User: The target is a symmetrical bis(5'-nucleosyl)-tetraphosphatase from Eubacteriales: MSEQKLMKLVEQRLSAKRAHHVICVWEQALKMAARFGEDPKKTGTAALLHDITKEVPLDEQLKMLQKFGIINDNVILKSPSLYHAITGALYAERELGITDADILAAVRYHTTARAGMSRLEQIIYLADAVSADRTYKQVEKFRRLAMEDLDLCMLEMLKHSIRYLVKDECLLPADTLQAYNQYCEMDHQKGR

The starting design is an 84-residue minibinder: SAIEARIAELKARLAELRAMMPEEAADIRARRKARYAEDGINVDELTENNDPYGPYHEVPPGHIEVEALQVKVEISLLEDELAQ

Computed backbone of the complex, before any changes:
């Protein structure tokens, strides 16, 4: 599917504000793909699709989860903000005919991360966190790190995310914890 | 029919849950504001773009809101079954 068609789809399915965020993520992801040698077509596709179901009503998303790809994970079912990564990957596969497992995984895990993330998955996860529209206190630190060291940026971002999940008294997804443990171990092996 | 009776039961439950949701949301917002204030953060200034965990500047849903969502979906699935 062409990038022009994907951008049109983003405009058709998302509010102007959400579509702008998606474009910011797309720009950031392509910059990171160039830096780390990732396929720009795969990267652009995953970035443009990562939030494609974000504005679908939550009951419609939950109904899709129950019919198609769900999910023995009670934490995910009780965490509606996580639905769109799953329904977005389902939509991309079933409605758009996307068959590239790496693109589908980059959409599917862009909210929680997971252990064993590919380079594309890391790029999409991090680009969503550090895109130009983000204004949180630490974002400039993370933007620099995202262009230097994906593994370290992932570890630092996961630490930051878990801190806020706990602060907000959110359920903690198992995939997020497994990702953190993996990156933490990798960091220990590099210089500890 | 048994399906129709179950749908009516679930609709009554959904109405009960929806009546409780405003108080739950207010309590969650008040407790969240107090927690963040301990760190000098005013949650009224947070947006999706200045919260790096995810796309939400919104208050996380409470248990009542999540149950209401689940009941609504169960009704919809039973209505689909009835329409066959």
């Amino acid at each position: 599917m062409s990038e022009q068609k994907l951008m049109k789809l983003v405009e058709q399915r998302l509010s102007a504000k959400r579509a702008h965020h998606v474009i910011c993520v797309w720009e950031q992801a392509l910059k990171m793909a160039a830096r780390f040698g990732e396929d720009p077509k795969k990267t652009g596709t995953a970035a443009l699709l990562h939030d494609i179901t974000k504005e679908v009503p939550l009951d419609e998303q939950l109904k899709m989860l129950q019919k198609f790809g769900i999910i023995n994970d009670n934490v995910i079912l009780k965490s509606p903000s996580l639905y769109h990564a799953i329904t977005g990957a389902l939509y991309a596969e079933r409605e758009l005919g996307i068959t590239d497992a790496d693109i589908l995984a980059a959409v599917r895990y862009h909210t929680t991360a997971r252990a064993g993330m590919s380079r594309l998955e890391q790029i999409i996860y991090l680009a969503d966190a550090v895109s130009a529209d983000r204004t949180y206190k630490q974002v400039e630190k993370f933007r620099r790190l995202a262009m230097e060291d994906l593994d370290l940026c992932m570890l630092e971002m996961l630490k930051h995310s878990i801190r806020y999940l706990v602060k907000d008294e959110c359920l903690l997804p198992a995939d997020t914890l497994q990702a953190y443990n993996q990156y933490c171990e990798m960091d220990h092996q590099k210089g500890r | 029919s048994a399906i129709e009776a179950r749908i009516a039961e679930l609709k009554a439950r959904l109405a009960e849950l929806r009546a409780m949701m405003p108080e739950e949301a207010a309590d969650i917002r008040a407790r969240r504001k107090a927690r963040y204030a301990e760190d000098g953060i005013n949650v009224d200034e947070l947006t999706e773009n200045n919260d790096p965990y995810g796309p939400y500047h919104e208050v996380p849903p409470g248990h009542i809101e999540v149950e209401a969502l689940q009941v609504k979906v169960e009704i919809s699935l039973l209505e689909d079954e009835l329409a066959q």

How does it sit?

Reply: The binder's first helix faces target Lys167, Asp168 and Glu169, using Tyr36 and charged side chains. A long loop runs past target Arg18, Asp133 to Thr135, and Tyr164. On the second helix, Leu69 nestles among target Leu58, Asp59, Leu62, Pro80 and Tyr83. All structures and binding changes here are computed predictions, unconfirmed by measurement. Each variant is built on and compared with the reference, the best design so far.

User: What do the binder swaps p.Glu48Asp, p.Pro52Met and p.Val73Ile do together?

Reply: This variant is predicted to bind more weakly, so the start remains the reference. Met52 reaches target Leu82 and Leu165, and Ile73 keeps valine's partners. However, the pose shifts, Asp48 lacks the salt bridge to target Arg18, and binder Asn49 loses its backbone hydrogen bond to target Thr135. No single swap can be blamed.

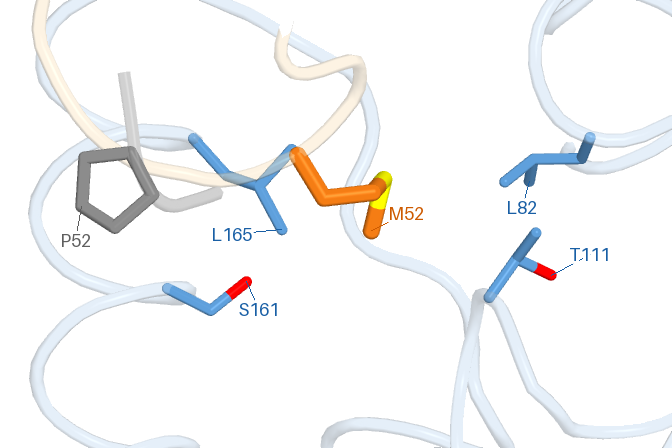
The p.Pro52Met swap near target Leu82, Thr111, Ser161 and Leu165, with the old side chain overlaid in gray, the new in orange and target residues in blue. In every panel, a dashed line is a polar contact in that particular model; the text goes by what most predictions agree on, which may be fewer bonds.

User: And p.Glu48Arg?

Reply: Predicted binding is about unchanged. Arginine trades the salt bridge with target Arg18 for one with Asp133, near the target's like-charged Arg134. This mixed patch seems to accept either charge. Ties leave the reference in place.

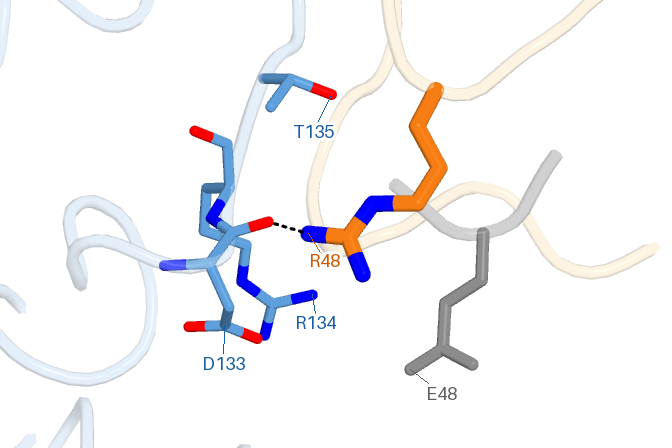
The p.Glu48Arg swap beside target Asp133, Arg134 and Thr135.

User: What about p.Arg32Lys, p.Tyr53Ile and p.Leu69Phe?

Reply: The variant is expected to be a much weaker binder and is dropped. Lys32 still pairs with target Asp168, and Ile53 still touches target Tyr164. Phe69 loses leucine's contact with target Pro80, while binder Tyr36 loses its hydrogen bond to target Asp168. Either loss could matter.

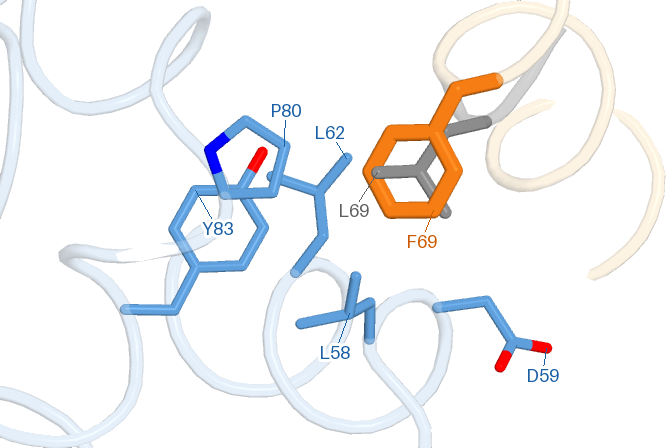
The p.Leu69Phe swap among target Leu58, Leu62, Pro80 and Tyr83.

User: How do p.Glu48Gln, p.Tyr56Leu and p.Leu77Ile fare?

Reply: They roughly match the reference in silico. Neutral Gln48 gives up the salt bridge to target Arg18, suggesting that pair is dispensable. Leu56 only grazes the target, and Ile77 rests on target Lys63 as leucine does.

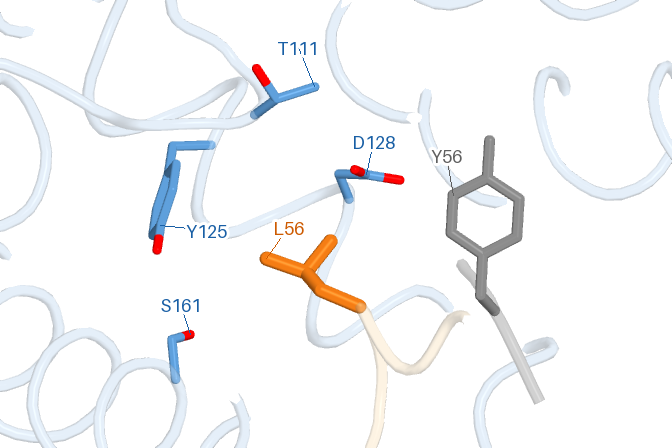
The p.Tyr56Leu swap with target Thr111, Tyr125, Asp128 and Ser161.

User: And p.Arg31Asn, p.Tyr53Val and p.Tyr56Glu?

Reply: Binding is expected to stay similar. Asn31 loses the salt bridge to target Glu169, while Val53 stays on target Tyr164. Position 56, previously without a steady partner, pairs with target Lys54 but approaches the target's acidic Asp51 and Asp128. Gains and costs may cancel.

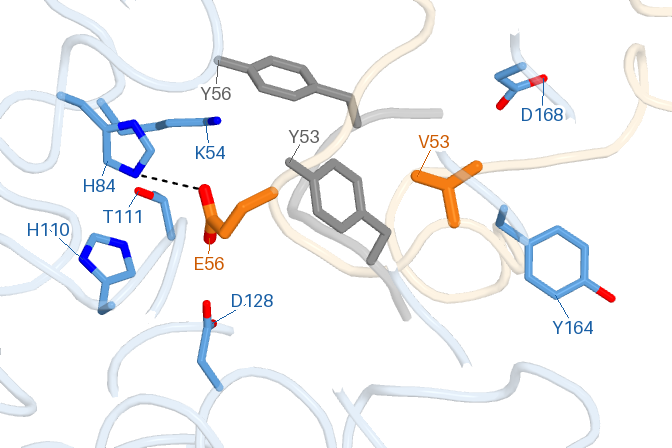
The p.Tyr56Glu and p.Tyr53Val swaps with target Lys54, His84, Asp128 and Tyr164.

User: What does p.Arg35Lys do?

Reply: It makes little predicted difference. Lysine keeps the salt bridge to target Glu169 and a hydrogen bond to the target's Lys167 backbone, which apparently suffices despite reduced packing.

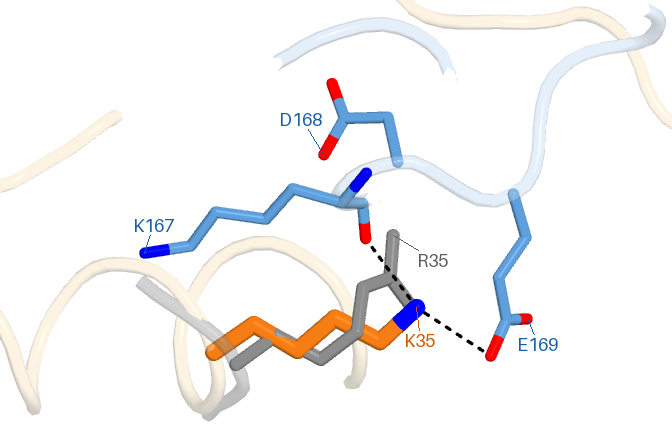
The p.Arg35Lys swap beside target Lys167, Asp168 and Glu169.

User: And p.Arg35His with p.Asn50Ile and p.Pro52Leu?

Reply: These come out about level in silico. His35 leans on target Lys167 without arginine's salt bridge, and Leu52 stays peripheral. Ile50 gains contact with target Arg18 and His21, perhaps compensating.

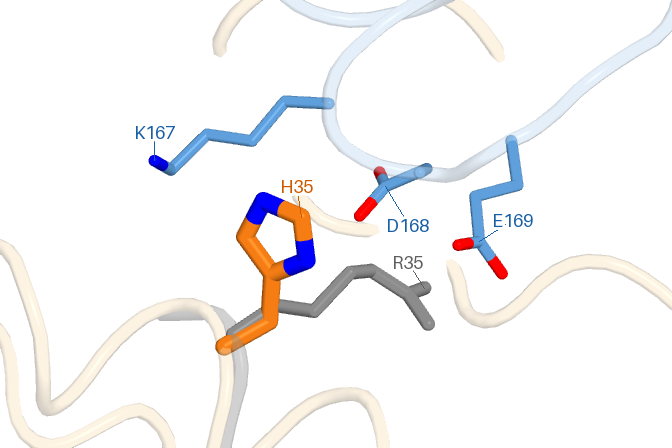
The p.Arg35His swap beside target Lys167, Asp168 and Glu169.

User: What about p.Leu69Trp?

Reply: It is predicted to bind far more weakly and is discarded. Tryptophan keeps target Leu58, Asp59 and Tyr83 but loses Leu62 and Pro80. This lone swap shows that position 69 is sensitive, probably because a broad, rigid ring cannot settle where leucine's branched tip fits.

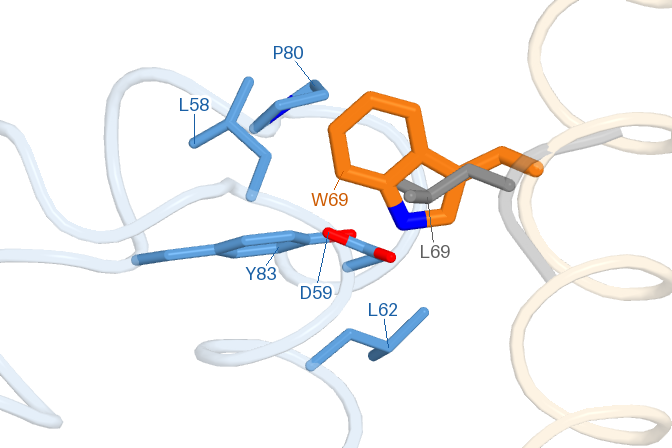
The p.Leu69Trp swap among target Leu58, Leu62, Pro80 and Tyr83.

User: How about p.Asn50Phe, p.Pro52Val and p.Tyr53Phe?

Reply: The variant is expected to bind comparably, despite a shifted pose. Phe50 and Val52 offer little contact, like the residues they replace. Phe53 still lies against target Tyr164, so the binder's tyrosine hydroxyl seems unnecessary here.

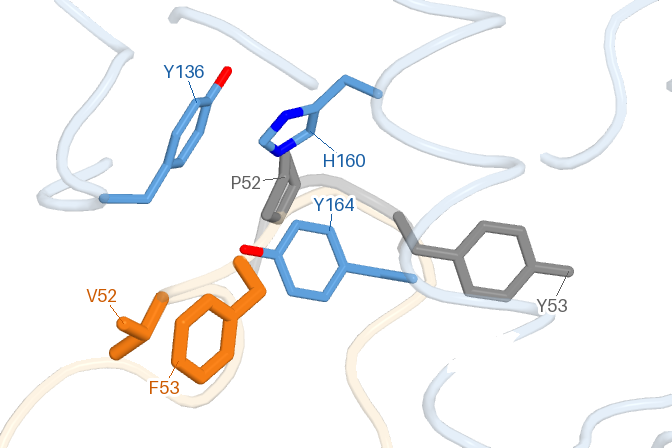
The p.Tyr53Phe and p.Pro52Val swaps with target Tyr136, His160 and Tyr164.

User: And p.Tyr36Met, p.Glu48Asp and p.Lys72Phe?

Reply: This set underperforms heavily in silico, so the reference stands. Met36 loses the hydrogen bond to target Asp168, Asp48 the salt bridge to target Arg18, and Phe72 the salt bridge to target Asp59. Depriving target carboxylates of polar partners plausibly hurts, though the effects cannot be separated.

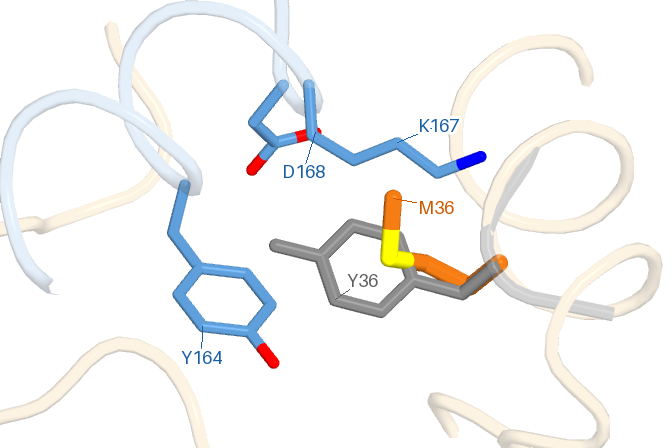
The p.Tyr36Met swap near target Tyr164, Lys167 and Asp168.

User: What do p.Leu69Tyr, p.Gln70Glu and p.Ser76Arg do?

Reply: They are predicted to weaken binding greatly and are not kept. Tyr69 retains only target Leu58 and Pro80, Glu70 remains marginal, and Arg76 leaves target Lys63 for Asp59. Given the tryptophan result, the ring at 69 is the likeliest cause.

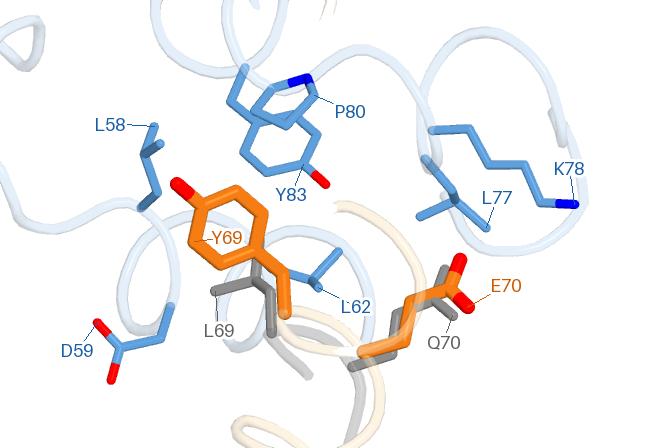
The p.Leu69Tyr and p.Gln70Glu swaps with target Leu58, Leu62, Lys78 and Pro80.

User: And p.Asp39Glu?

Reply: Modelled binding holds steady. The longer acid still pairs with target Lys167, so either length seems to serve.

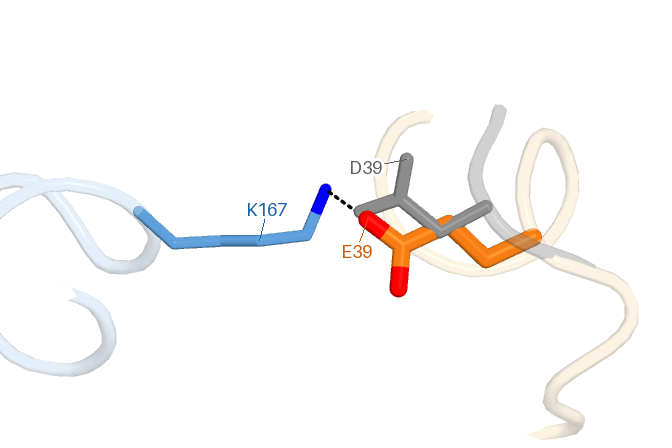
The p.Asp39Glu swap beside target Lys167.

User: What about p.Tyr36His?

Reply: It performs like the reference in silico. Histidine loses tyrosine's packing against target Lys167 but still touches and hydrogen-bonds to target Asp168. Methionine does neither, which suggests this is the position's important job.

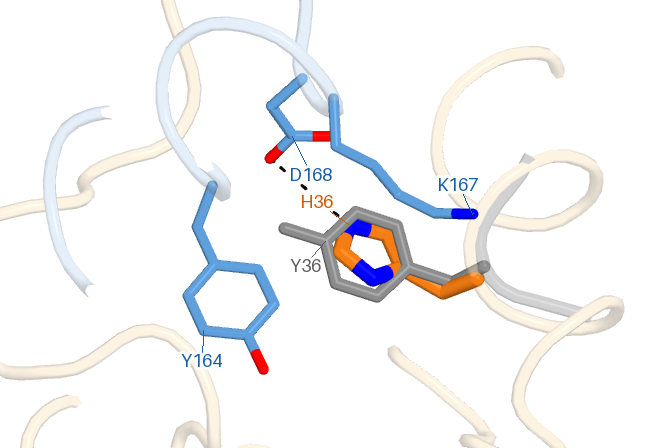
The p.Tyr36His swap near target Tyr164, Lys167 and Asp168.

User: And p.Pro52Leu alone?

Reply: No real change is predicted. Leucine, like proline, just brushes target Tyr136. Binder Glu48 and Asn49 lose some contacts, apparently at little cost.

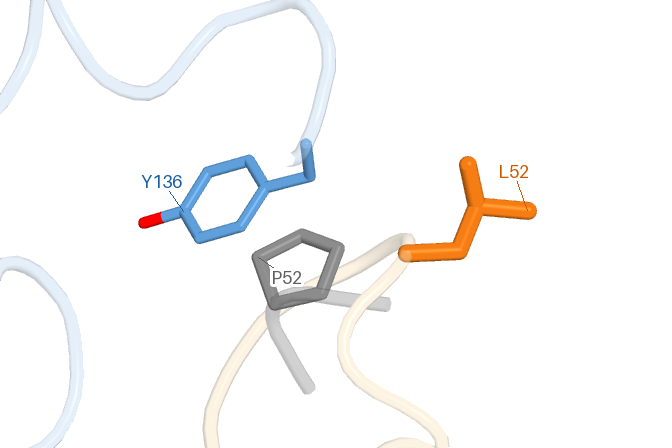
The p.Pro52Leu swap beside target Tyr136.

User: How do p.Tyr36Leu, p.Glu48Asp and p.Val73Leu fare?

Reply: The variant is expected to be a far weaker binder and is set aside. Asp48 keeps glutamate's contacts, but Leu73 loses target Asp59, and Leu36 cannot hydrogen-bond to target Asp168. That fits the pattern at 36, without ruling out the other swaps.

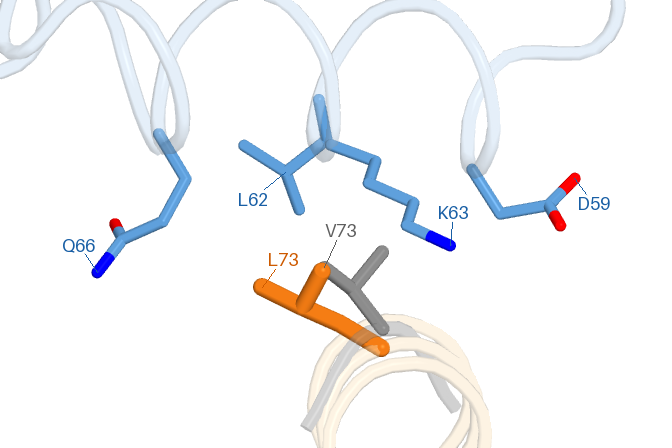
The p.Val73Leu swap among target Asp59, Leu62, Lys63 and Gln66.

User: What does p.Asp51Ile do?

Reply: It is predicted to bind about equally well. The binder's aspartate only skims target Tyr136 and Tyr164, and isoleucine skims just Tyr136. Binder Pro52 and Pro55 gain packing against target Tyr164 and Thr111 respectively, without evident benefit.

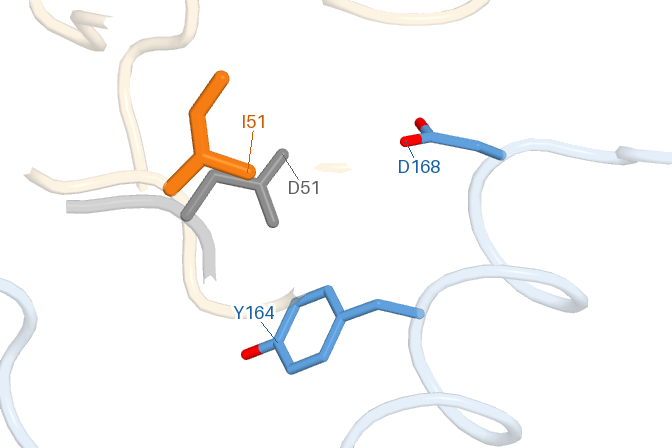
The p.Asp51Ile swap with target Tyr164 and Asp168.

User: And p.Asp51Ala?

Reply: It is predicted to bind more tightly and becomes the reference. Alanine itself hardly meets the target. The same proline contacts appear, and binder Tyr56 now also rests on target Leu82. Isoleucine removes the charge too, so small size may be what lets the loop settle, though Ala51's own contacts do not explain the gain.

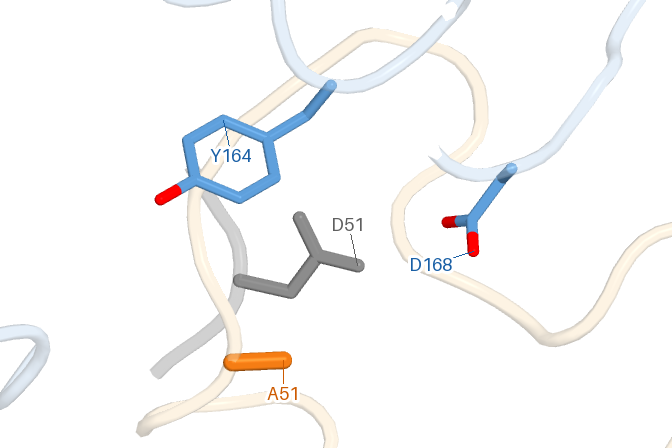
The p.Asp51Ala swap with target Tyr164 and Asp168.

User: With Ala51 in place, what about p.Pro55Leu, p.Val66Ile and p.Leu77Phe?

Reply: This variant outperforms the reference in silico, and all three swaps are kept. Leu55 exchanges target Thr111 and Leu165 for Tyr164, while Ile66 stays on target Lys78. Phe77 extends beyond target Lys63 to Gln66 and Lys67, whose side-chain carbons can support a ring. Binder Tyr53 also gains packing and a hydrogen bond with target Tyr125. Any of these may contribute.

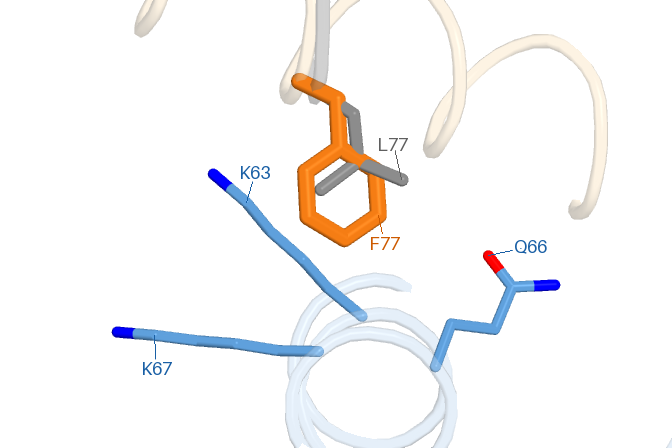
The p.Leu77Phe swap beside target Lys63, Gln66 and Lys67.

User: Which design is best overall, and what does this target want?

Reply: The best predicted binder carries p.Asp51Ala, p.Pro55Leu, p.Val66Ile and p.Leu77Phe: SAIEARIAELKARLAELRAMMPEEAADIRARRKARYAEDGINVDELTENNAPYGLYHEVPPGHIEIEALQVKVEISFLEDELAQ

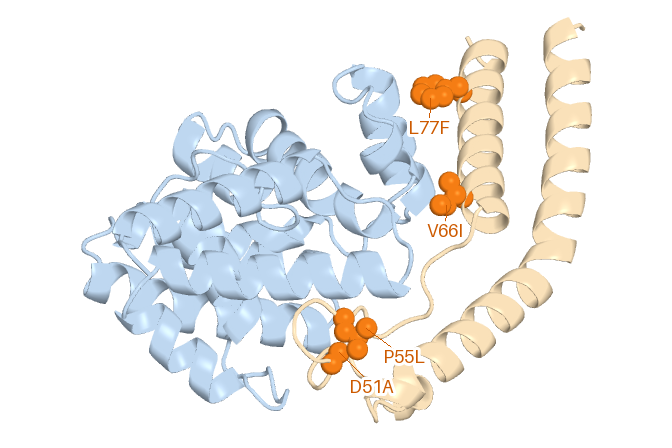
The whole final complex, with the target pale blue, the binder pale orange and side chains that differ from the start as orange spheres.

The predictions favor an interface anchored by both helices. On the second, they favor leucine at 69, with Val73 nearby and Lys72 and Asp80 pairing with target Asp59 and Lys63. On the first, they favor tyrosine or histidine at 36 to hydrogen-bond with target Asp168. Basic residues at 32 and 35 and an acid at 39 complement the target's charges there, with some latitude.

The loop tolerates more, with small alanine preferred at 51 and Tyr53 ending up against target Tyr125. Hydrophobic Leu55, Ile66 and Phe77 are supported only as a set. The predictions argue against aromatic rings at 69 and, less certainly because other swaps accompany them, against methionine or leucine at 36 and aspartate at 48.